A binder for this site on the DUF488 domain-containing protein from Microvirgula faces a mixed chemical surface. Tryptophans and a leucine lie in loops among arginines and exposed backbone, next to a largely polar helix, so nonpolar groups have to be covered without stranding the charges and hydrogen-bonding groups around them.

The target sequence is: MSDCHIVSARVYAPADWPAGHRVLVDRLWPRGVRKAALEGVEWNRAVAPSTGLRQAWHAGELDPRGFALAYCNELAAAPDGWRPLLAGLARGETLVLLTAVRDVAHSHVPVLEQFLRARLAMPGDALASPVCYAPELDGKRRD

The starting design, a helical minibinder of 83 residues, is: NEKEKEEVFDLFDELLEILDELIDKHSKKKKKNKKIYKELFNLYDKAAEYTTELQFDKVDVDEYKKKAKKIEKLIKKVIKKLQ

In silico complex, binder last:
Amino acid sequence: MSDCHIVSARVYAPADWPAGHRVLVDRLWPRGVRKAALEGVEWNRAVAPSTGLRQAWHAGELDPRGFALAYCNELAAAPDGWRPLLAGLARGETLVLLTAVRDVAHSHVPVLEQFLRARLAMPGDALASPVCYAPELDGKRRD
Amino acid sequence: NEKEKEEVFDLFDELLEILDELIDKHSKKKKKNKKIYKELFNLYDKAAEYTTELQFDKVDVDEYKKKAKKIEKLIKKVIKKLQ
């Protein structure tokens, strides 16, 4: 399969969750969500943006490109969180990225998705530079 | 017990709601309120970390009630700085 199967959804809409390996990619527990509601979801805090990066983003210290670059650098520096996700994708498993963020299209999720797709396109242990694209701003997110 | 954990979870959920509203309200005036904005985000992260810890089975619920009260006091101090 030349295309990887990465999809995203909000953690608050479980009826909309596709089948697959469901991974919550936020550092913090979703507000108002009980533990039972996330049964069967892997919580992978290691792939979420750092506290410092989140704070800089919310303070307006970064534009979308600056955020995406900094976040990709964090991901590249700490591969233990996402290497298992690549292994599943390589086996043809669908990866479902869950987040509590209100505007998924303008969050860290598209950046993580593109990072993972770039890593699958460059097989082997030697990683090329992170592919740090701005989120798709005027198209659909869930293709 | 699970009933007490749910009560403490609800306390943190209320605090997180207040913090989310304050952060959103002040996000556009970053230069003027940079220190207060950072303080609000730190409180949000702390409260959310405690909510996270409540998801684990062996937590001392009374300690988390105290943590919620402490965060509430800190929120009130920040609100005074905004007035």
């Amino acid at each position: 399969m030349s295309d990887c199967h990465i999809v995203s959804a909000r953690v608050y809409a479980p009826a909309d969750w596709p089948a697959g390996h469901r991974v919550l990619v936020d550092r913090l527990w979703p507000r108002g969500v009980r533990k039972a509601a996330l049964e069967g979801v892997e919580w992978n805090r290691a792939v979420a943006p750092s506290t410092g990066l989140r704070q800089a983003w919310h303070a307006g210290e970064l534009d979308p490109r600056g955020f995406a670059l900094a976040y990709c650098n964090e991901l590249a520096a700490a591969p233990d969180g996402w290497r298992p996700l690549l292994a599943g994708l390589a086996r043809g498993e669908t990866l479902v990225l869950l987040t509590a963020v209100r505007d998924v299209a303008h969050s860290h999720v598209p950046v993580l998705e593109q990072f993972l797709r770039a890593r699958l396109a460059m097989p082997g242990d030697a990683l090329a530079s992170p592919v740090c694209y701005a989120p798709e701003l005027d198209g659909k997110r869930r293709d | 017990n699970e009933k007490e954990k749910e009560e403490v979870f609800d306390l943190f959920d209320e605090l997180l709601e207040i913090l989310d509203e304050l952060i959103d309200k002040h996000s556009k005036k970053k230069k003027k309120n940079k220190k207060i904005y950072k303080e609000l985000f730190n409180l949000y992260d702390k409260a959310a970390e405690y909510t996270t810890e409540l998801q684990f089975d062996k937590v001392d619920v009374d300690e988390y009630k105290k943590k919620a009260k402490k965060i509430e006091k800190l929120i009130k101090k920040v609100i005074k700085k905004l007035q």

Every structure and outcome here is computed, with mutants ranked by their predicted interfaces and nothing measured at the bench. Each mutant is built on the baseline, the best design so far, and compared with it.

D13V, in the binder's first helix, ranks far higher than the starting design. The aspartate hydrogen-bonds to the backbone of target G32, whereas valine rests against that glycine, plausibly covering it without the cost of burying a charge. The effects spread: binder E17 and Y44 pick up target R31, and binder Q55 bonds to the backbone of target V33. Binder T52 and Q55 give up contacts with target W29, and the Q55 backbone loses a bond to target K35. D13V joins the baseline.

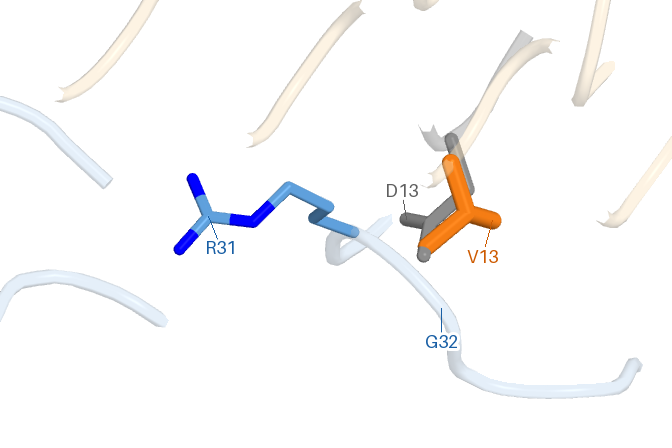
D13V beside target R31 and G32, with the old side chain gray, the new one orange and target residues blue. Only one of the repeated predictions is pictured each time, with dashes for its possible hydrogen bonds; only those that persist from model to model count as bonds in the text.

L16W with F56Y ranks far lower. In the baseline, binder L16 lies against target R31, and F56, on the second helix, sits among target W29, K35 and W43. Both replacements add bulk, but the mutant cannot be placed reliably on the target, so there are no new contacts to say which is responsible.

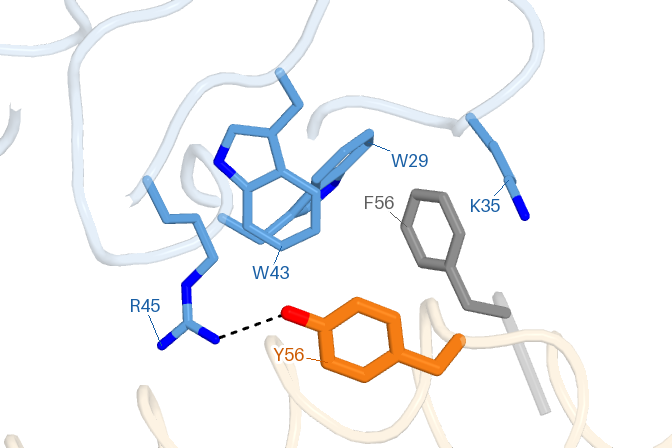
F56Y with target W29, K35, W43 and R45.

Pairing Y37F with F56Y also ranks far lower. Binder Y37 only grazes target H58 and A59 in this baseline, so its hydroxyl looks like a small loss. Suspicion falls on the hydroxyl added at position 56, although again no dependable binding mode emerges.

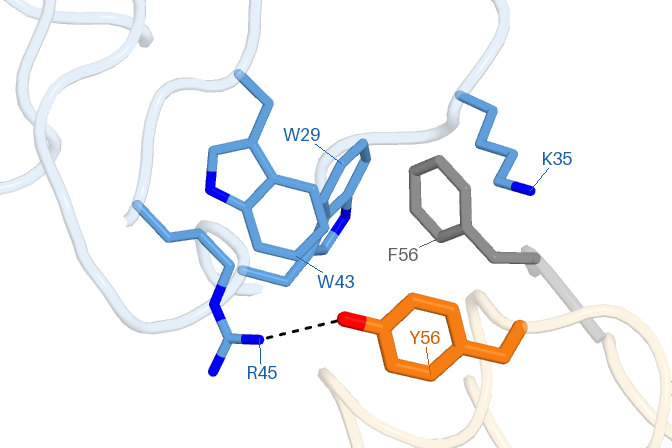
F56Y and the surrounding target residues W29, K35, W43 and R45.

On its own, Q55V in the binder's second helix ranks far lower. The glutamine hydrogen-bonds to the backbone of target V33 and K35 while lying along R34 and K35. Valine still touches target K35 and gains W29, but its short hydrocarbon side chain cannot satisfy backbone polar groups, which probably explains the drop.

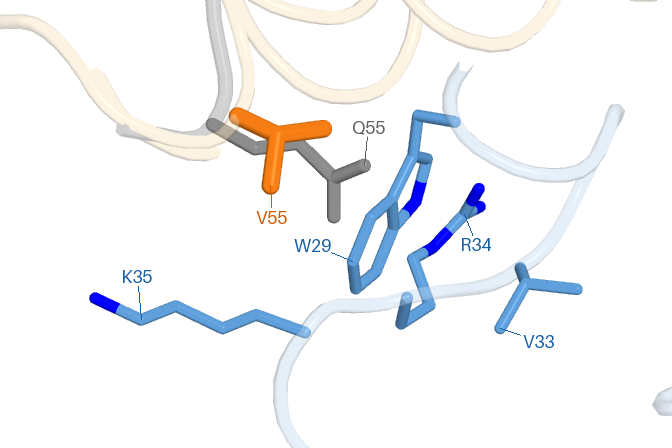
Binder Q55V with target W29, V33, R34 and K35.

The mutant carrying F41W and D45V ranks far lower. Binder F41 leans on target Q55 and H58, while D45 forms a salt bridge with target R54 and a hydrogen bond with target Q55. Valine can make neither bond, and tryptophan may crowd the target helix, but the modelled complex is too uncertain to separate these possibilities.

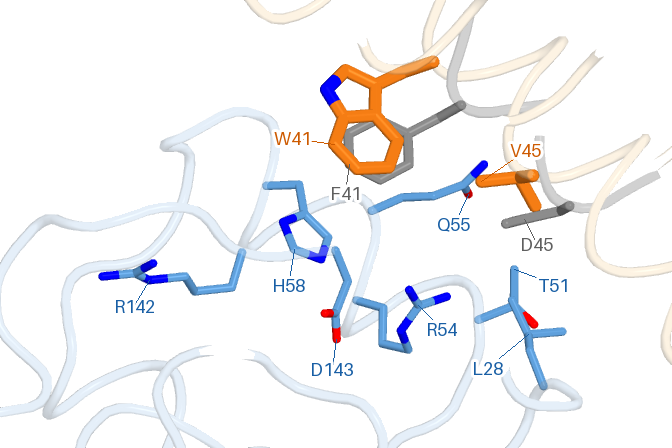
F41W and D45V with target residues including L28, R54, Q55 and H58.

K38E combined with F56Y ranks far lower. Binder K38 has no consistent partner, and the mutant has no trustworthy placement. All three mutants containing F56Y behave this way, suggesting that a hydroxyl fits poorly between the target's tryptophans, though F56Y is never tested alone and the charge reversal could contribute here.

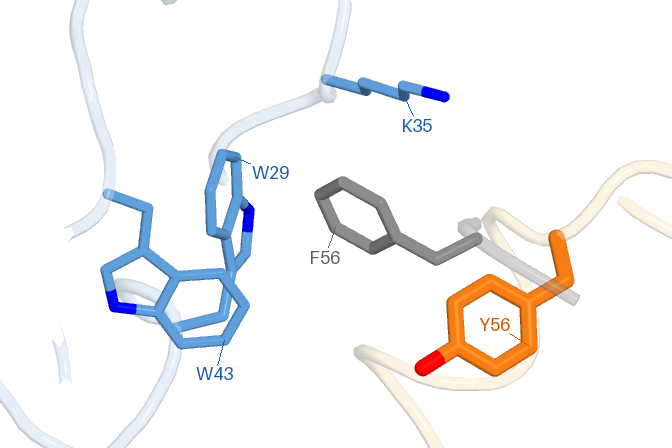
F56Y, with the mutant laid onto the earlier design's pose, beside target W29, K35 and W43.

E49W plus T52V ranks about level with the baseline. Binder position 49 trades a salt bridge to target R45 for packing against R45 and W43. Valine at 52 keeps the threonine's contact with target W43 and adds W29, while binder F56 loses touch with W43. Gains and losses seem to cancel, and the pair is not kept.

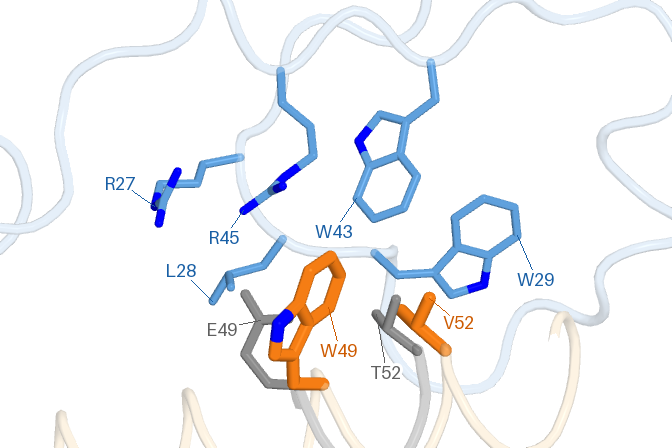
E49W and T52V with target R27, L28, W29, W43 and R45.

L15A with L16Q ranks higher, and both enter the baseline. Binder position 15 makes no lasting target contact as either residue, and glutamine at 16 lies against target R31 just as leucine does. An amide may be a more comfortable neighbor for arginine, or the alanine may adjust the binder's own packing, but the contacts do not explain the gain.

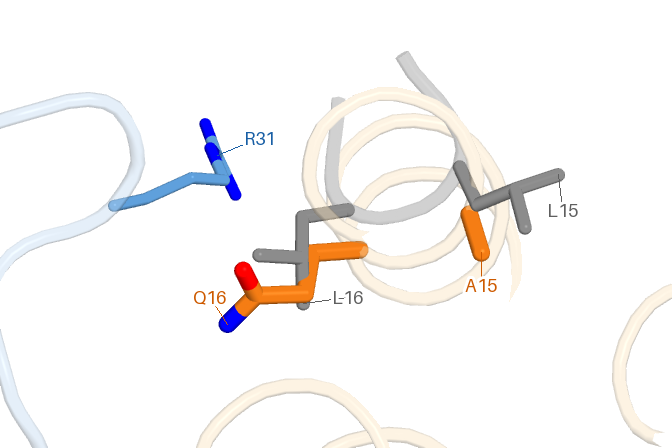
L15A and L16Q with target R31.

Together, K38Y and F41M rank higher and are carried forward. Where the lysine only brushes target Q55, tyrosine spreads over target Q55, A59 and E61 and hydrogen-bonds to E61. Methionine retains the phenylalanine's contacts with target Q55 and H58. The tyrosine, offering both a broad ring and a hydroxyl, is the more visible change, but the flexible methionine may share the credit.

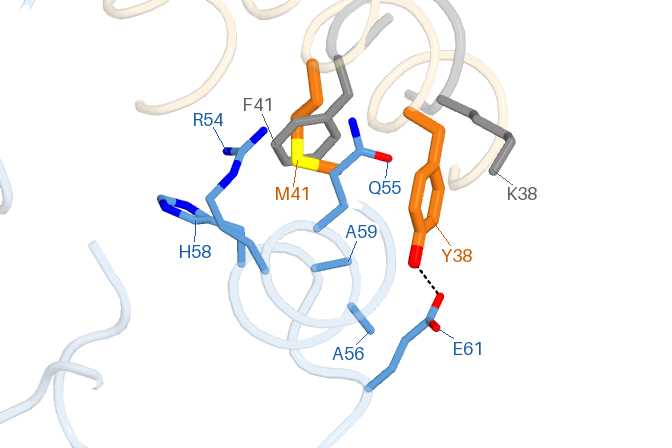
K38Y and F41M with target R54, Q55, A56, H58, A59 and E61.

Y37S leaves the ranking essentially unchanged. By now binder Y37 covers target H58 and A59 and bonds to the H58 backbone, and serine holds none of these contacts. They evidently contribute little on balance, however convincing they look. The baseline keeps its tyrosine.

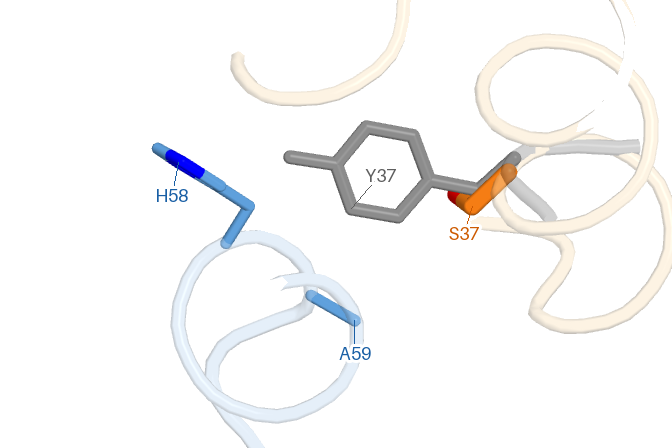
Y37S with target H58 and A59.

M41L with Y44W ranks far lower. Leucine loses the methionine's contact with target Q55 and scarcely reaches H58, while tryptophan sits on target L28 as the tyrosine does. Elsewhere the binder gains contacts with target W29, but its D20 and Y38 stop packing against target R31 and Q55, respectively, and its E49 loses the salt bridge to target R45. Branching at 41, bulk at 44 or both may be unsettling the wider fit.

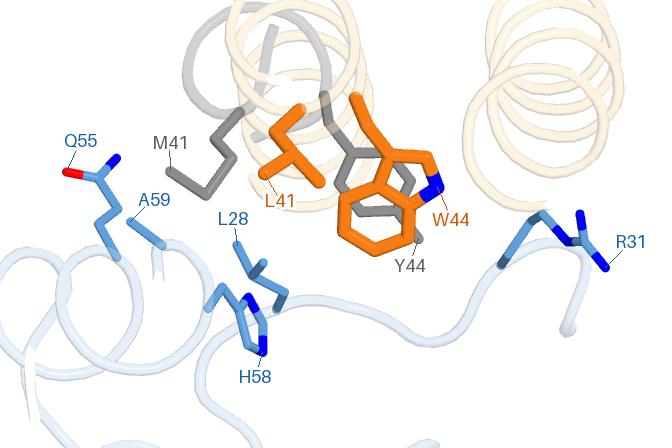
M41L and Y44W with target L28, R31, Q55, H58 and A59.

With Q16W and Y37N, the design ranks far lower. The original side chains contact target R31 and target H58 and A59, respectively, and no reliable arrangement is predicted for their replacements. Since position 37 tolerates serine, and tryptophan at 16 also appears in an earlier steep drop, an oversized ring beside target R31 is the likelier cause.

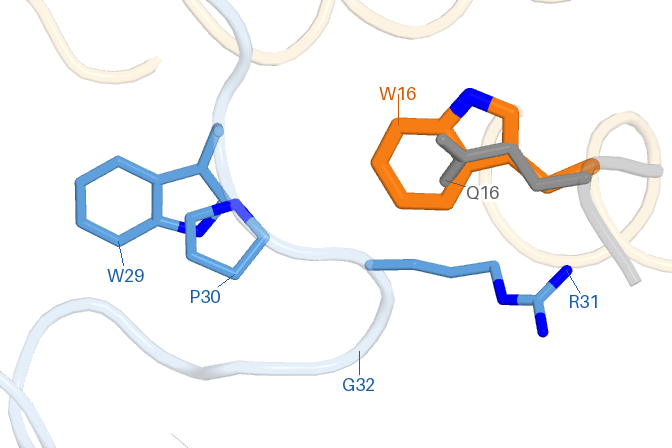
Q16W with target W29, P30, R31 and G32.

Q16M and Y37L, at the same positions, rank on a par with the baseline and are not adopted. Methionine maintains the contact with target R31, while leucine keeps target A59 but lets go of H58. This suggests that position 16 does not strictly need an amide, and that a slender, flexible side chain will serve.

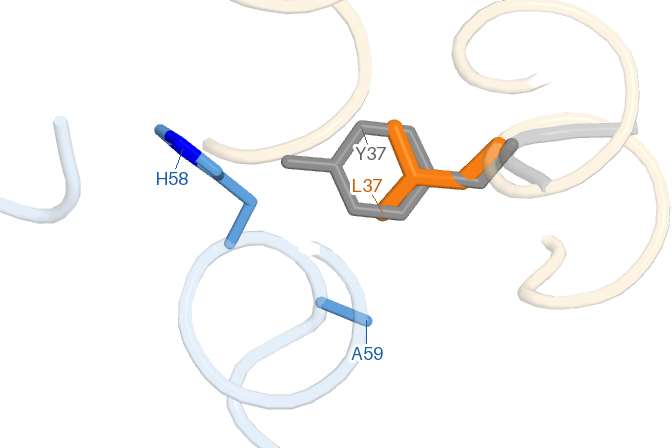
Y37L with target H58 and A59.

K32R, in the loop between the binder's first two helices, ranks about the same. The lysine has no regular target partner, whereas arginine reaches the backbone of target A59. A hydrogen bond at the rim probably gains little over bonding to water, and the baseline stays as it is.

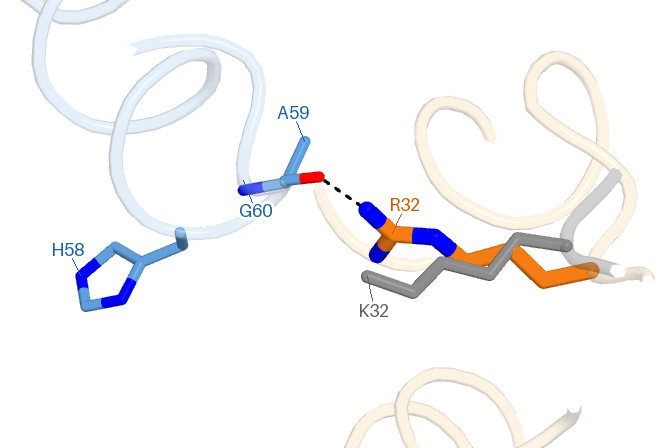
K32R with target H58, A59 and G60.

V13I with D20L ranks lower. Isoleucine keeps the contact with target G32 and extends to R31, while binder E17 loses its contact with that arginine. Leucine at 20 still touches target R31 but forfeits the aspartate's salt bridges to R31 and R102. Lost charge pairing is the natural explanation, although the larger residue at 13 cannot be excluded.

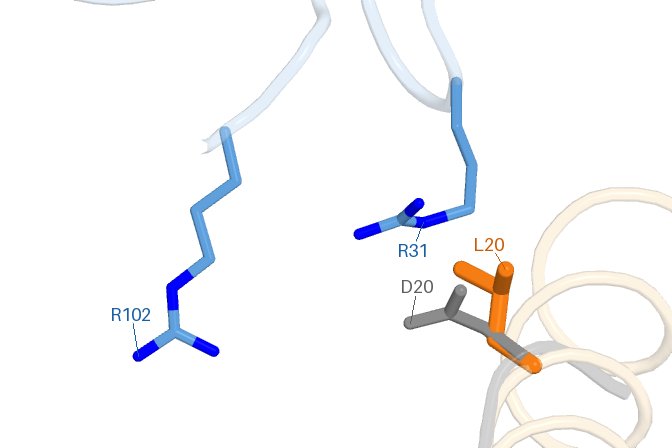
D20L with target R31 and R102.

E17Q together with A48Q ranks far lower. Binder residue 17 switches from lying against target R31 to bonding with the G32 backbone. At 48, where alanine simply meets target L28, glutamine adds hydrogen bonds to target R31 and the W29 backbone. But the binder shifts: despite some new packing, its E6 loses a salt bridge to target R34, its F9 leaves target G32, and its D20 no longer lies against target R31. The longer side chain at 48 may be levering the helices out of place, at a cost the new bonds do not repay.

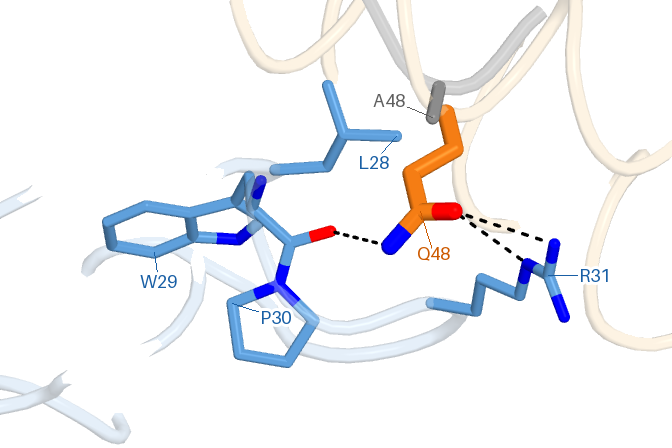
A48Q with target L28, W29, P30 and R31.

The best design overall carries D13V, L15A, L16Q, K38Y and F41M. It ranks far higher than the start, and its interface is predicted with confidence.

Its sequence is: NEKEKEEVFDLFVEAQEILDELIDKHSKKKKKNKKIYYELMNLYDKAAEYTTELQFDKVDVDEYKKKAKKIEKLIKKVIKKLQ

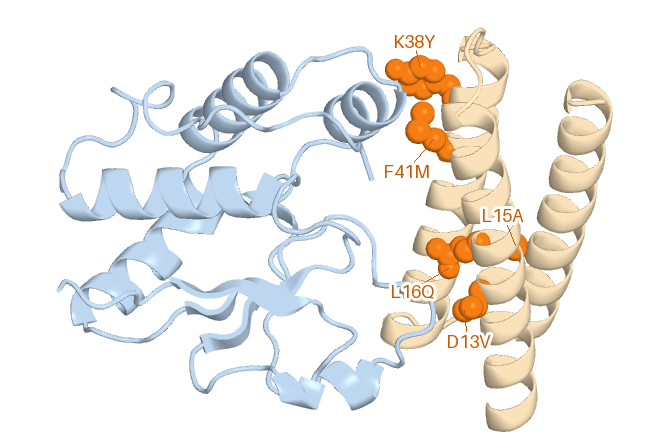
The whole final complex, with the target pale blue, the binder pale orange and side chains that differ from the start as orange spheres.

Along the binder's first helix, the predictions favor compact packing flanked by acids. F9 and V13 cover target G32, a slim side chain such as glutamine or methionine at 16 lies beside target R31, E6 and D10 pair with target R34, and D20 pairs with target R31 and R102. Valine in place of aspartate at 13 is the one gain traced to a single substitution.

On the second helix, they favor tyrosine at 38 with methionine at 41 against the target helix, aspartate at 45 facing target R54, and a small residue at 48 over target L28. Glutamine at 55 supplies hydrogen bonding to the target backbone, and phenylalanine at 56 meets target W29 and W43. Binder positions 32 and 37 are permissive, as are 49 and 52 when changed together. The clearest thing to avoid is valine at binder position 55. On the less certain evidence of paired substitutions, the predictions also disfavor tyrosine at 56, tryptophan at 16, 41 or 44, a longer side chain at 48, and nonpolar replacements for the acids at 20 and 45.